Target, antibiotic biosynthesis monooxygenase from Planosporangium mesophilum: MTGVTTPTGRDHDLLTIIAALRAKPGKEQQLRQAAEAVVEPTRHEEGCIAYHLHQAIDDPTVFYFYENWAGPEALDAHMKTPHFQNFVATANDLLAGPIDIQRLRRIT

Starting binder, a 76-residue minibinder: SKVERVVERFKRFLRYFRARNGKSPKADEFIERIEKRLREVLHHHDDDDDDDDVEKIFKKAFAEFQMFMIKAQLSQ

In silico complex, binder last:
């Protein structure tokens, strides 16, 4: 094959990410502030369709990003942005462990 | 030693990760790379032998570990 054929505009090309973050005890507010700061710059990225921060109702140390991306190329670009890299650098002192990432394909 | 303390802290994270996600041969390779880099950094900074140096080394190694784990989970 000499080229790449892009499928015509269908919603099931979306890449959904659920990223779970767990703050160290006592670092919840600081992690929340760092995570909030990355939301607006991320929403301005080409290929970012949805980007929302959540806190678990029953556990204040647990946060989730719910994300929809136009495709894996947009997500690769996101990981190279200064705001994403700054978030990871800041969060390293605040997180109890690795960020847990789930990749999802929307069915409906 | 400082290197061993930092490596043991990473091994604790890996135990939590493995319990949640199963075995990860890539994580063992990452630990070896981190240990190598930590030994290089400590060799250059052994004039200042306090706990603050261990925390700085851990912070840098944890950032690399975090990016490794993010990329591994996004791969397939």
């Amino acid at each position: 094959m000499t080229g790449v054929t892009t499928p015509t505009g269908r919603d099931h090309d979306l890449l959904t990410i659920i990223a779970a973050l767990r703050a160290k005890p006592g670092k919840e507010q600081q992690l929340r502030q760092a995570a909030e700061a990355v939301v607006e710059p991320t929403r301005h990225e080409e290929g970012c369709i949805a980007y929302h921060l959540h806190q678990a109702i029953d556990d204040p140390t647990v946060f989730y990003f719910y994300e929809n991306w136009a495709g894996p190329e947009a997500l690769d670009a996101h990981m190279k942005t200064p705001h994403f890299q700054n978030f990871v650098a800041t969060a390293n002192d605040l997180l109890a462990g690795p960020i847990d990432i789930q990749r999802l394909r929307r069915i409906t | 030693s400082k290197v061993e303390r930092v490596v043991e802290r990473f091994k604790r994270f890996l135990r939590y990760f493995r319990a949640r996600n199963g075995k990860s041969p890539k994580a063992d390779e990452f630990i070896e790379r981190i240990e190598k880099r930590l030994r290089e950094v400590l060799h250059h900074h052994d004039d200042d032998d306090d706990d603050d140096d261990v925390e700085k080394i851990f912070k840098k190694a944890f950032a690399e570990f975090q990016m490794f784990m993010i990329k591994a989970q996004l791969s397939q």

The site combines a helical face of the target (L75, M79, F84, V88, N92, D93), a loop running from L95 to I99, and the strand that follows (D100, I101, R103). Binder helix 1 lays F13 on the loop and pairs R20 with target D100. Binder helix 3 sets M67, I70 and L74 against hydrophobic side chains, while its Q66 and Q73 hydrogen-bond to the target backbone. All structures and binding effects here are computed, not measured. Each round starts from the reference, the best design so far, and substitutions always refer to the binder.

Round 1 is F13R/L74I. F13 rests on target A96, G97 and P98, and L74 on L75, M79, I101 and R103. The pair leaves a predicted binder about as good as before, and the reference stands. R13 gives up the loop packing and hydrogen-bonds to target N92, though near the like charge of K24. I74 keeps L75 and M79 and makes a backbone hydrogen bond to R103. Polar gains may offset lost packing.

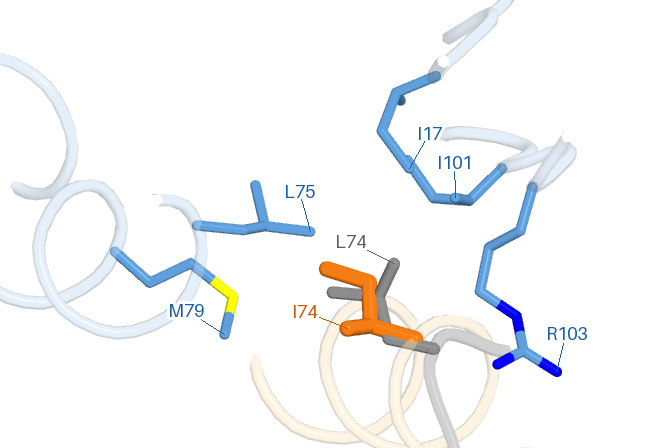
L74I among target L75, M79, I101 and R103, with the old side chain gray, the new one orange and target residues blue. Each close-up shows one of several predicted models, with close polar atoms joined by dashes; some don't hold up in repeat predictions, and the text doesn't count them.

Round 2 is Y16I, at a helix 1 position with no lasting target contact. It seems to help predicted binding greatly and becomes the reference. I16 packs on target P98, which binder F65 releases. F13 extends to target L95, R20 bonds to the P98 backbone, and Q66 bonds to N92. A compact aliphatic side chain probably suits the proline ring better than tyrosine and lets helix 1 settle against the loop.

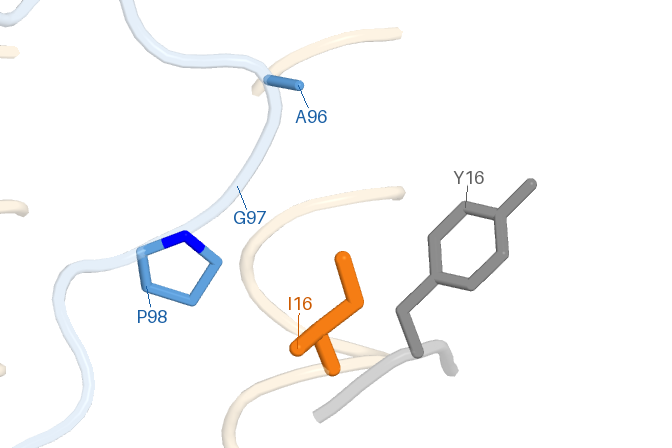
Y16I beside target A96, G97 and P98.

Round 3 is F17I/R20L. F17 only grazes target P98, while R20 bonds to that residue's backbone and lies against D100. After F17I/R20L, predicted affinity is far lower. Neither new residue holds a contact, and F13 comes off target L95, A96 and G97. Leucine cannot replace arginine's polar interactions, and the smaller residue at 17 may support helix 1 less well, so either could be responsible.

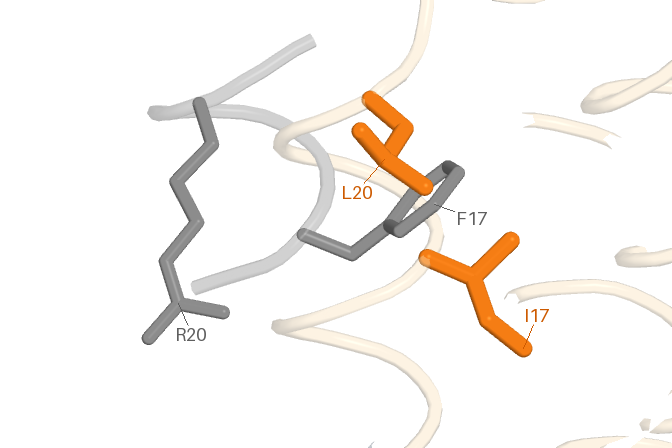
R20L and F17I, with the old binder laid onto the new pose and no target residue near enough to draw.

Round 4 is R20S/M67Y/L74M. It replaces the arginine beside target D100, the methionine on F84 and V88, and the leucine between L75, M79, I101 and R103. Versus the reference, this variant is predicted to be much the weaker binder. No reliable bound arrangement emerges. Serine may be too short to reach D100 and tyrosine too bulky for the helical face, but the effects cannot be separated.

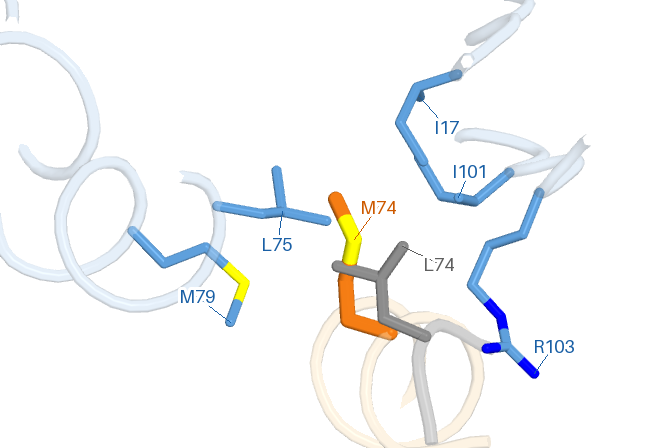
L74M with target L75, M79, I101 and R103.

Round 5 is F13Q/L74E. F13 covers the target loop from L95 to P98, and L74 occupies its largely hydrophobic patch. The change sharply decreases the binder's computed affinity, and its placement becomes uncertain. Both ends of the interface turn polar together. Burying a carboxylate against target L75, M79 and I101 is likely costly, even with R103 nearby.

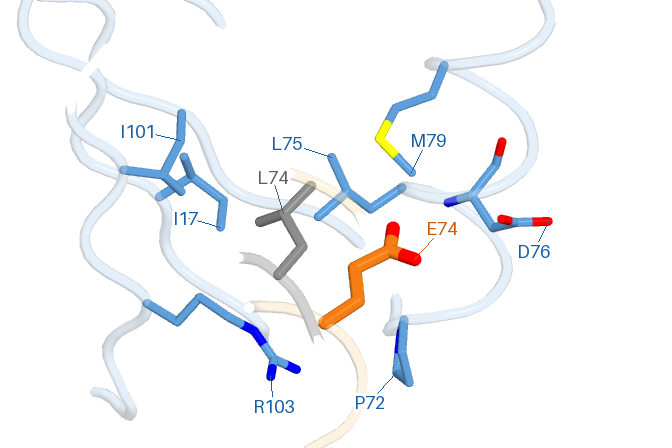
L74E with target L75, D76, M79, I101 and R103.

Round 6 is F13R/M67L, replacing the ring on the target loop and the methionine on F84 and V88. It leaves a far weaker predicted binder, without a dependable docking position. F13R was tolerated in round 1, so arginine alone is an incomplete explanation. Leucine may fit poorly at 67, or F13 may matter more now that I16 is present.

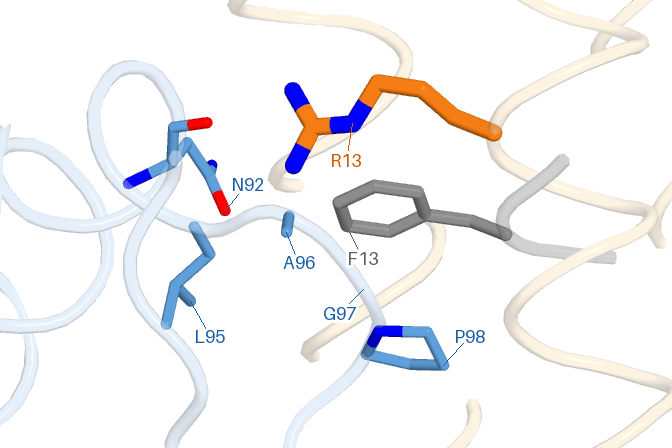
F13R near target N92 and L95 to P98, with the variant laid onto the earlier design's pose.

Round 7 is M69V/L74A. M69 packs on target P98, and L74 spans L75, M79, I101 and R103. This pair seems to hurt predicted binding. V69 merely brushes P98 and I99, A74 retains only M79 and I101, and binder Q66 loses its bond to N92. Both side chains are shorter, and contacts gained by binder R9 and I70 apparently do not repay the lost coverage.

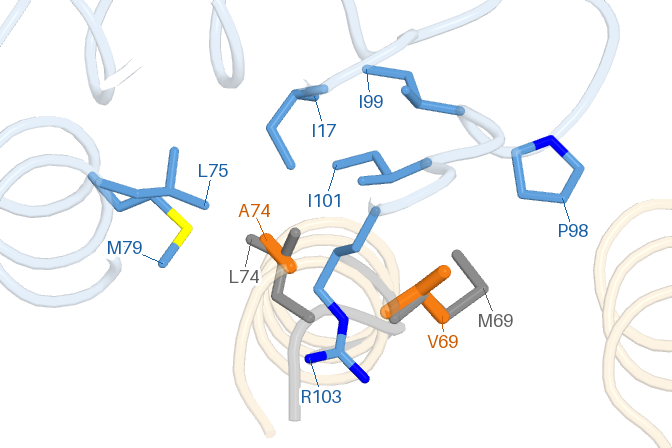
L74A and M69V with target L75, M79, P98, I99, I101 and R103.

Round 8 is D46E, in helix 2, with no steady target contact. After D46E, the modelled affinity is about the same, and the reference is unchanged. E46 also stays clear of the target, although binder Q73 gains a backbone bond to R103. Little effect is expected from keeping the charge at a position outside the interface.

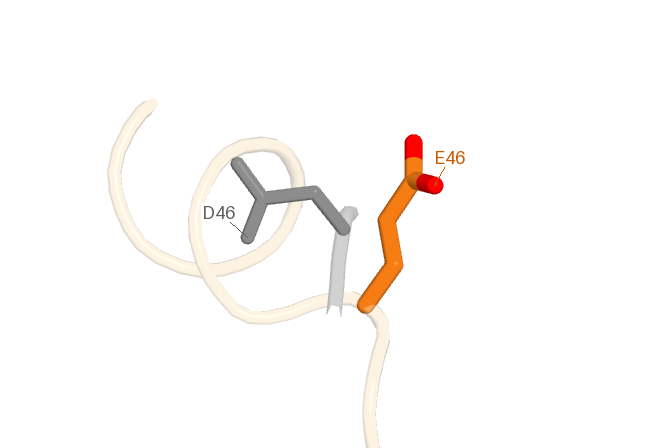
D46E, with no target residue near enough to draw.

Round 9 is R9N/R20K. R9 forms a salt bridge with target D93 and bonds to the N92 backbone, but sits close to positively charged K24. R20 contacts P98 and D100. Versus the reference, the variant is probably the stronger binder in the model, and it takes over. N9 lightly touches K24, K20 forms a salt bridge with D100, and binder I70 gains packing on M79 and F84. Relieved repulsion and better charge pairing could both contribute, though binder R12 now approaches K24.

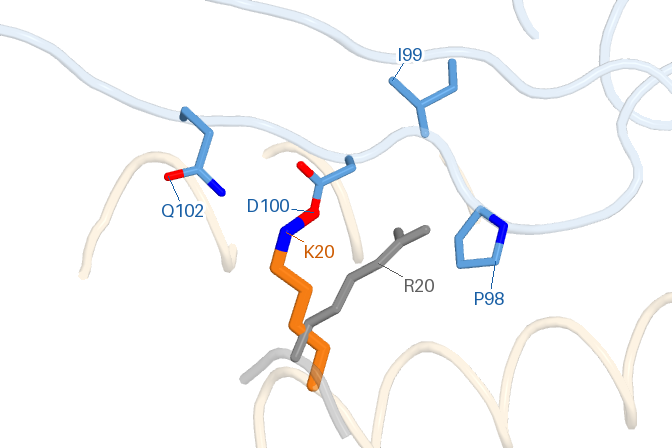
R20K beside target P98, I99, D100 and Q102.

Round 10 is F13W/I16R. F13 spans target L95 to P98, and I16 sits on P98. The change decreases predicted affinity. W13 covers only G97 and P98, R16 makes no stable contact, and binder F62 and F65 move onto the loop. This resembles the arrangement before Y16I, suggesting that helix 1 has lost its close fit.

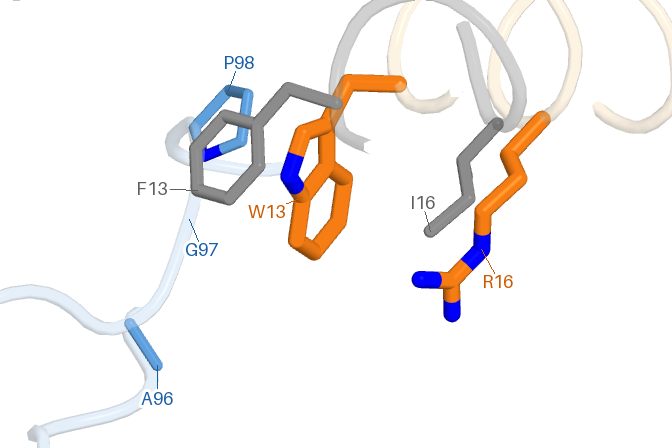
F13W and I16R near target A96, G97 and P98, with the old binder laid onto the new pose.

Round 11 is F62H/A63K. F62 packs on target N92 and bonds to it through the backbone, while A63 touches A89. The pair leaves a weaker predicted binder. H62 still packs on and bonds to N92, and K63 adds a hydrogen bond to Q85. However, the salt bridges from binder K20 to D100 and K59 to D93 disappear, which may outweigh the local gain.

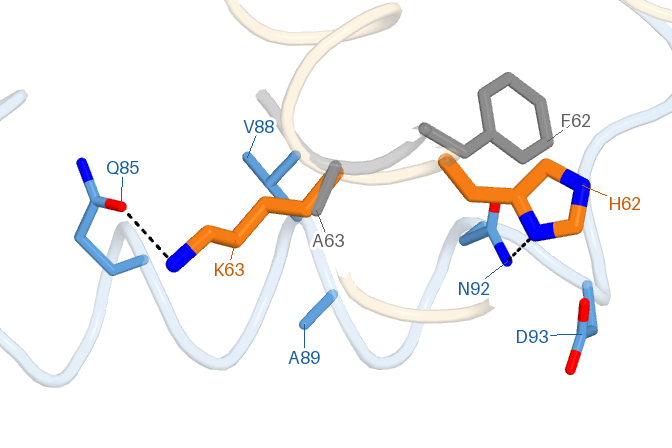
A63K and F62H with target Q85, V88, A89, N92 and D93.

Round 12 is R12E/A63K. R12 bonds to the target A96 backbone but lies near K24, and A63 touches A89. Together they seem to matter little for predicted binding, so neither is kept. E12 just grazes A96, removing the charge conflict along with the hydrogen bond, and K63 reaches Q85 again. Both may be neutral, or a gain from one may cancel a cost from the other.

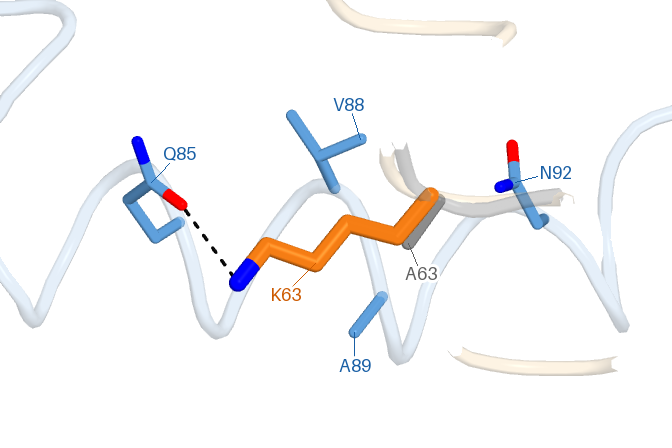
A63K with target Q85, V88, A89 and N92.

Round 13 is I16L/F62M, at the residues packing on target P98 and N92 respectively. After this pair, the computed affinity is lower. L16 keeps P98, but M62 scarcely reaches N92 and binder I70 leaves F84. The contacts point more toward the loss of the flat ring at 62, though a cost from leucine is not excluded.

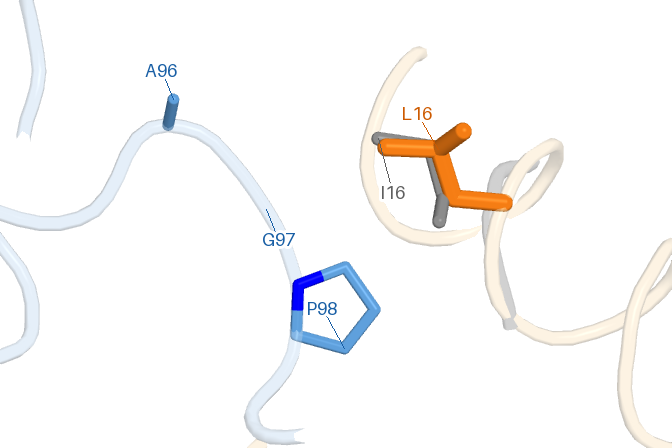
I16L beside target A96, G97 and P98.

Round 14 is F13L/I70A. F13 lies along the target loop, and I70 contacts M79, F84 and I101. Versus the reference, the variant is predicted to bind far more weakly. The model cannot place it with confidence. Shrinking hydrophobic side chains on both contacting helices probably removes too much packing at once.

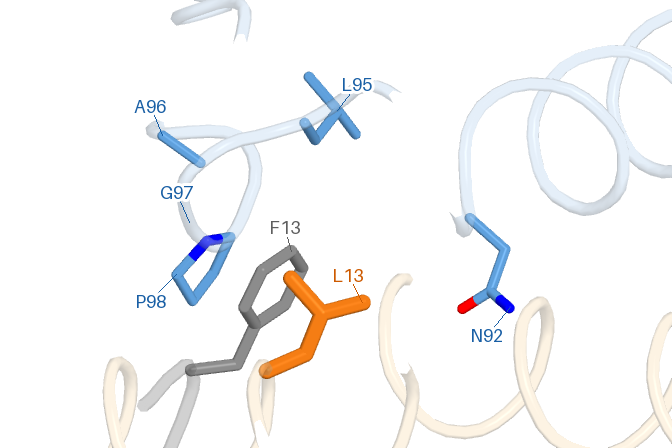
F13L with target N92, L95, A96, G97 and P98.

Round 15 is E55A/F62H/A63K. E55 has no regular target partner, F62 sits on N92, and A63 on A89. The change decreases the binder's predicted affinity. A55 remains out of contact, H62 packs on N92 and K63 bonds to Q85, but binder K59 loses its salt bridge to D93 and Q66 its bond to the I99 backbone. As in round 11, H62 and K63 together appear to disturb neighbouring polar contacts.

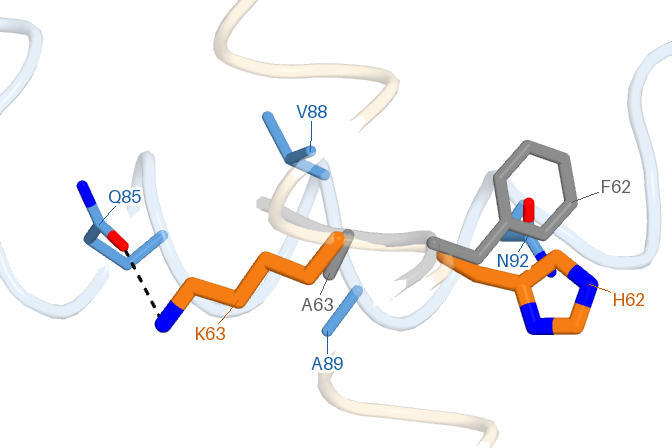
A63K and F62H with target Q85, V88, A89 and N92.

Round 16 is R12E/A72F. R12 bonds to the target A96 backbone near K24, and A72 makes no steady contact. The pair leaves a stronger predicted binder and becomes the reference. E12 barely meets A96, and F72 does not engage the target. Removing positive charge near K24 plausibly helps, but R12E brought no net gain alongside A63K, so an indirect contribution from F72 is possible.

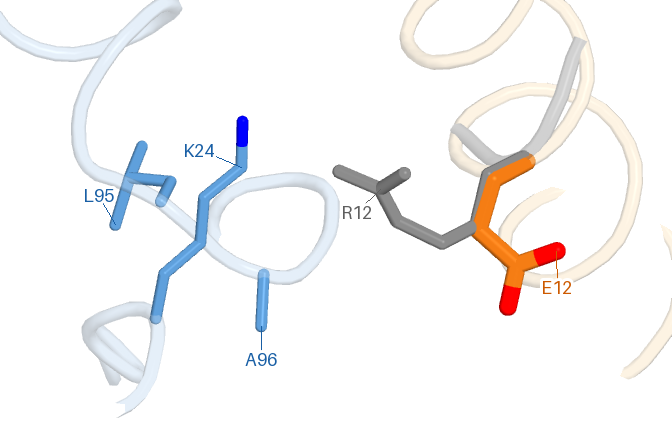
R12E near target K24, L95 and A96.

Round 17 is I34V/A61L, in helices 2 and 3, where neither residue holds a target contact. The pair seems to hurt predicted binding severely. The new side chains also stay off the target, yet binder N9 loses its bond to K24, F13 leaves L95 and A96, and F62 and F65 shift onto the loop. Altered packing inside the binder may be moving its helices relative to each other.

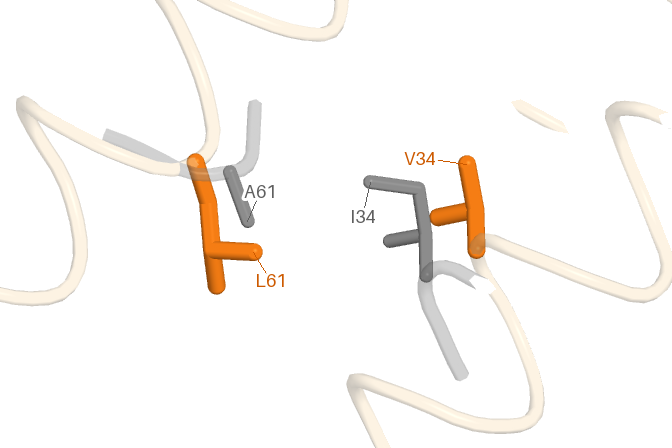
I34V and A61L, with the old binder laid onto the new pose and no target residue near enough to draw.

Round 18 is V54F/F62H/M67I. V54 is out of contact, F62 packs on and bonds to target N92, and M67 touches M79, F84 and V88. After these substitutions, predicted affinity is higher, and the variant becomes the reference. F54 makes no target contact, H62 preserves the N92 interactions, and I67 keeps F84 and V88. Binder N9 and F13 gain contacts with N92 and Q66 with P98, while M69 leaves P98 and I70 leaves F84. The interface may seat better around N92, but no single substitution can be credited. Histidine at 62 is evidently acceptable here, with A63 retained.

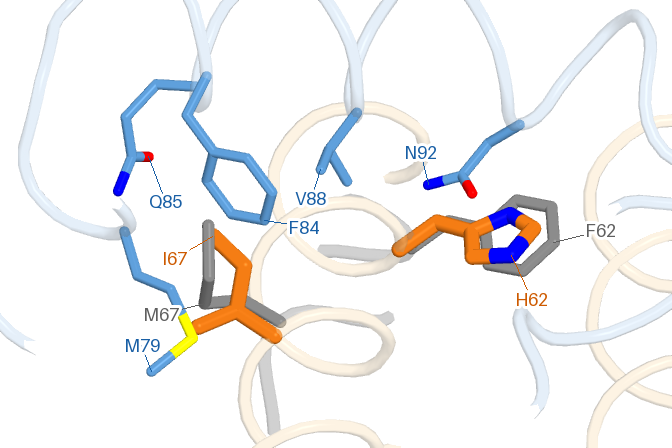
M67I and F62H with target M79, F84, Q85, V88 and N92.

The best design overall carries R9N/R12E/Y16I/R20K/V54F/F62H/M67I/A72F. It has a confidently modelled interface and is predicted to bind far better than the start.

Final binder: SKVERVVENFKEFLRIFRAKNGKSPKADEFIERIEKRLREVLHHHDDDDDDDDFEKIFKKAHAEFQIFMIKFQLSQ

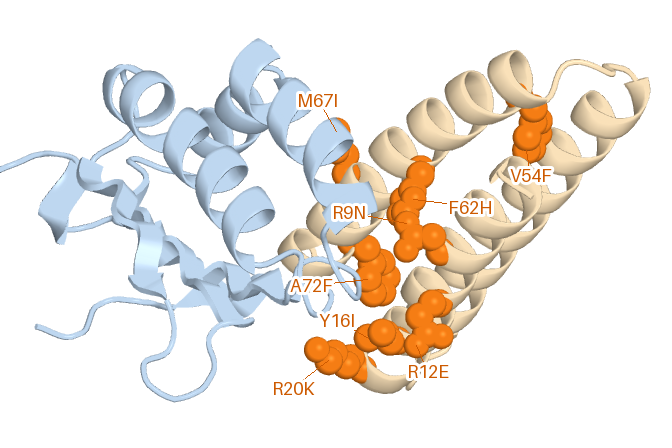
The final complex, with the target pale blue, the binder pale orange and side chains that differ from the start as orange spheres.

For this target, the predictions favor covering the L95 to P98 loop with phenylalanine at binder position 13 and isoleucine at 16, the latter being the only gain traced to a single substitution. They favor substantial aliphatic side chains at 67, 70 and 74, against target F84, V88, I101, L75 and M79, and a ring at 62 against N92. Binder Q66 and Q73, never varied, supply hydrogen bonds to the backbone of target I99 and I101, and K59 pairs with D93. Near target K24, neutral or acidic residues at 9 and 12 are preferred. A long basic residue at 20 also accompanies every improvement, although its salt bridge to D100 is not among the final contacts.

The predictions argue against shrinking the hydrophobic anchors, placing an acid at 74, removing the positive charge at 20, and combining H62 with K63, although each was tried only in variants with multiple substitutions. Positions that never touch the target also need care, since changes there can shift the modelled fit of helix 1 on the loop.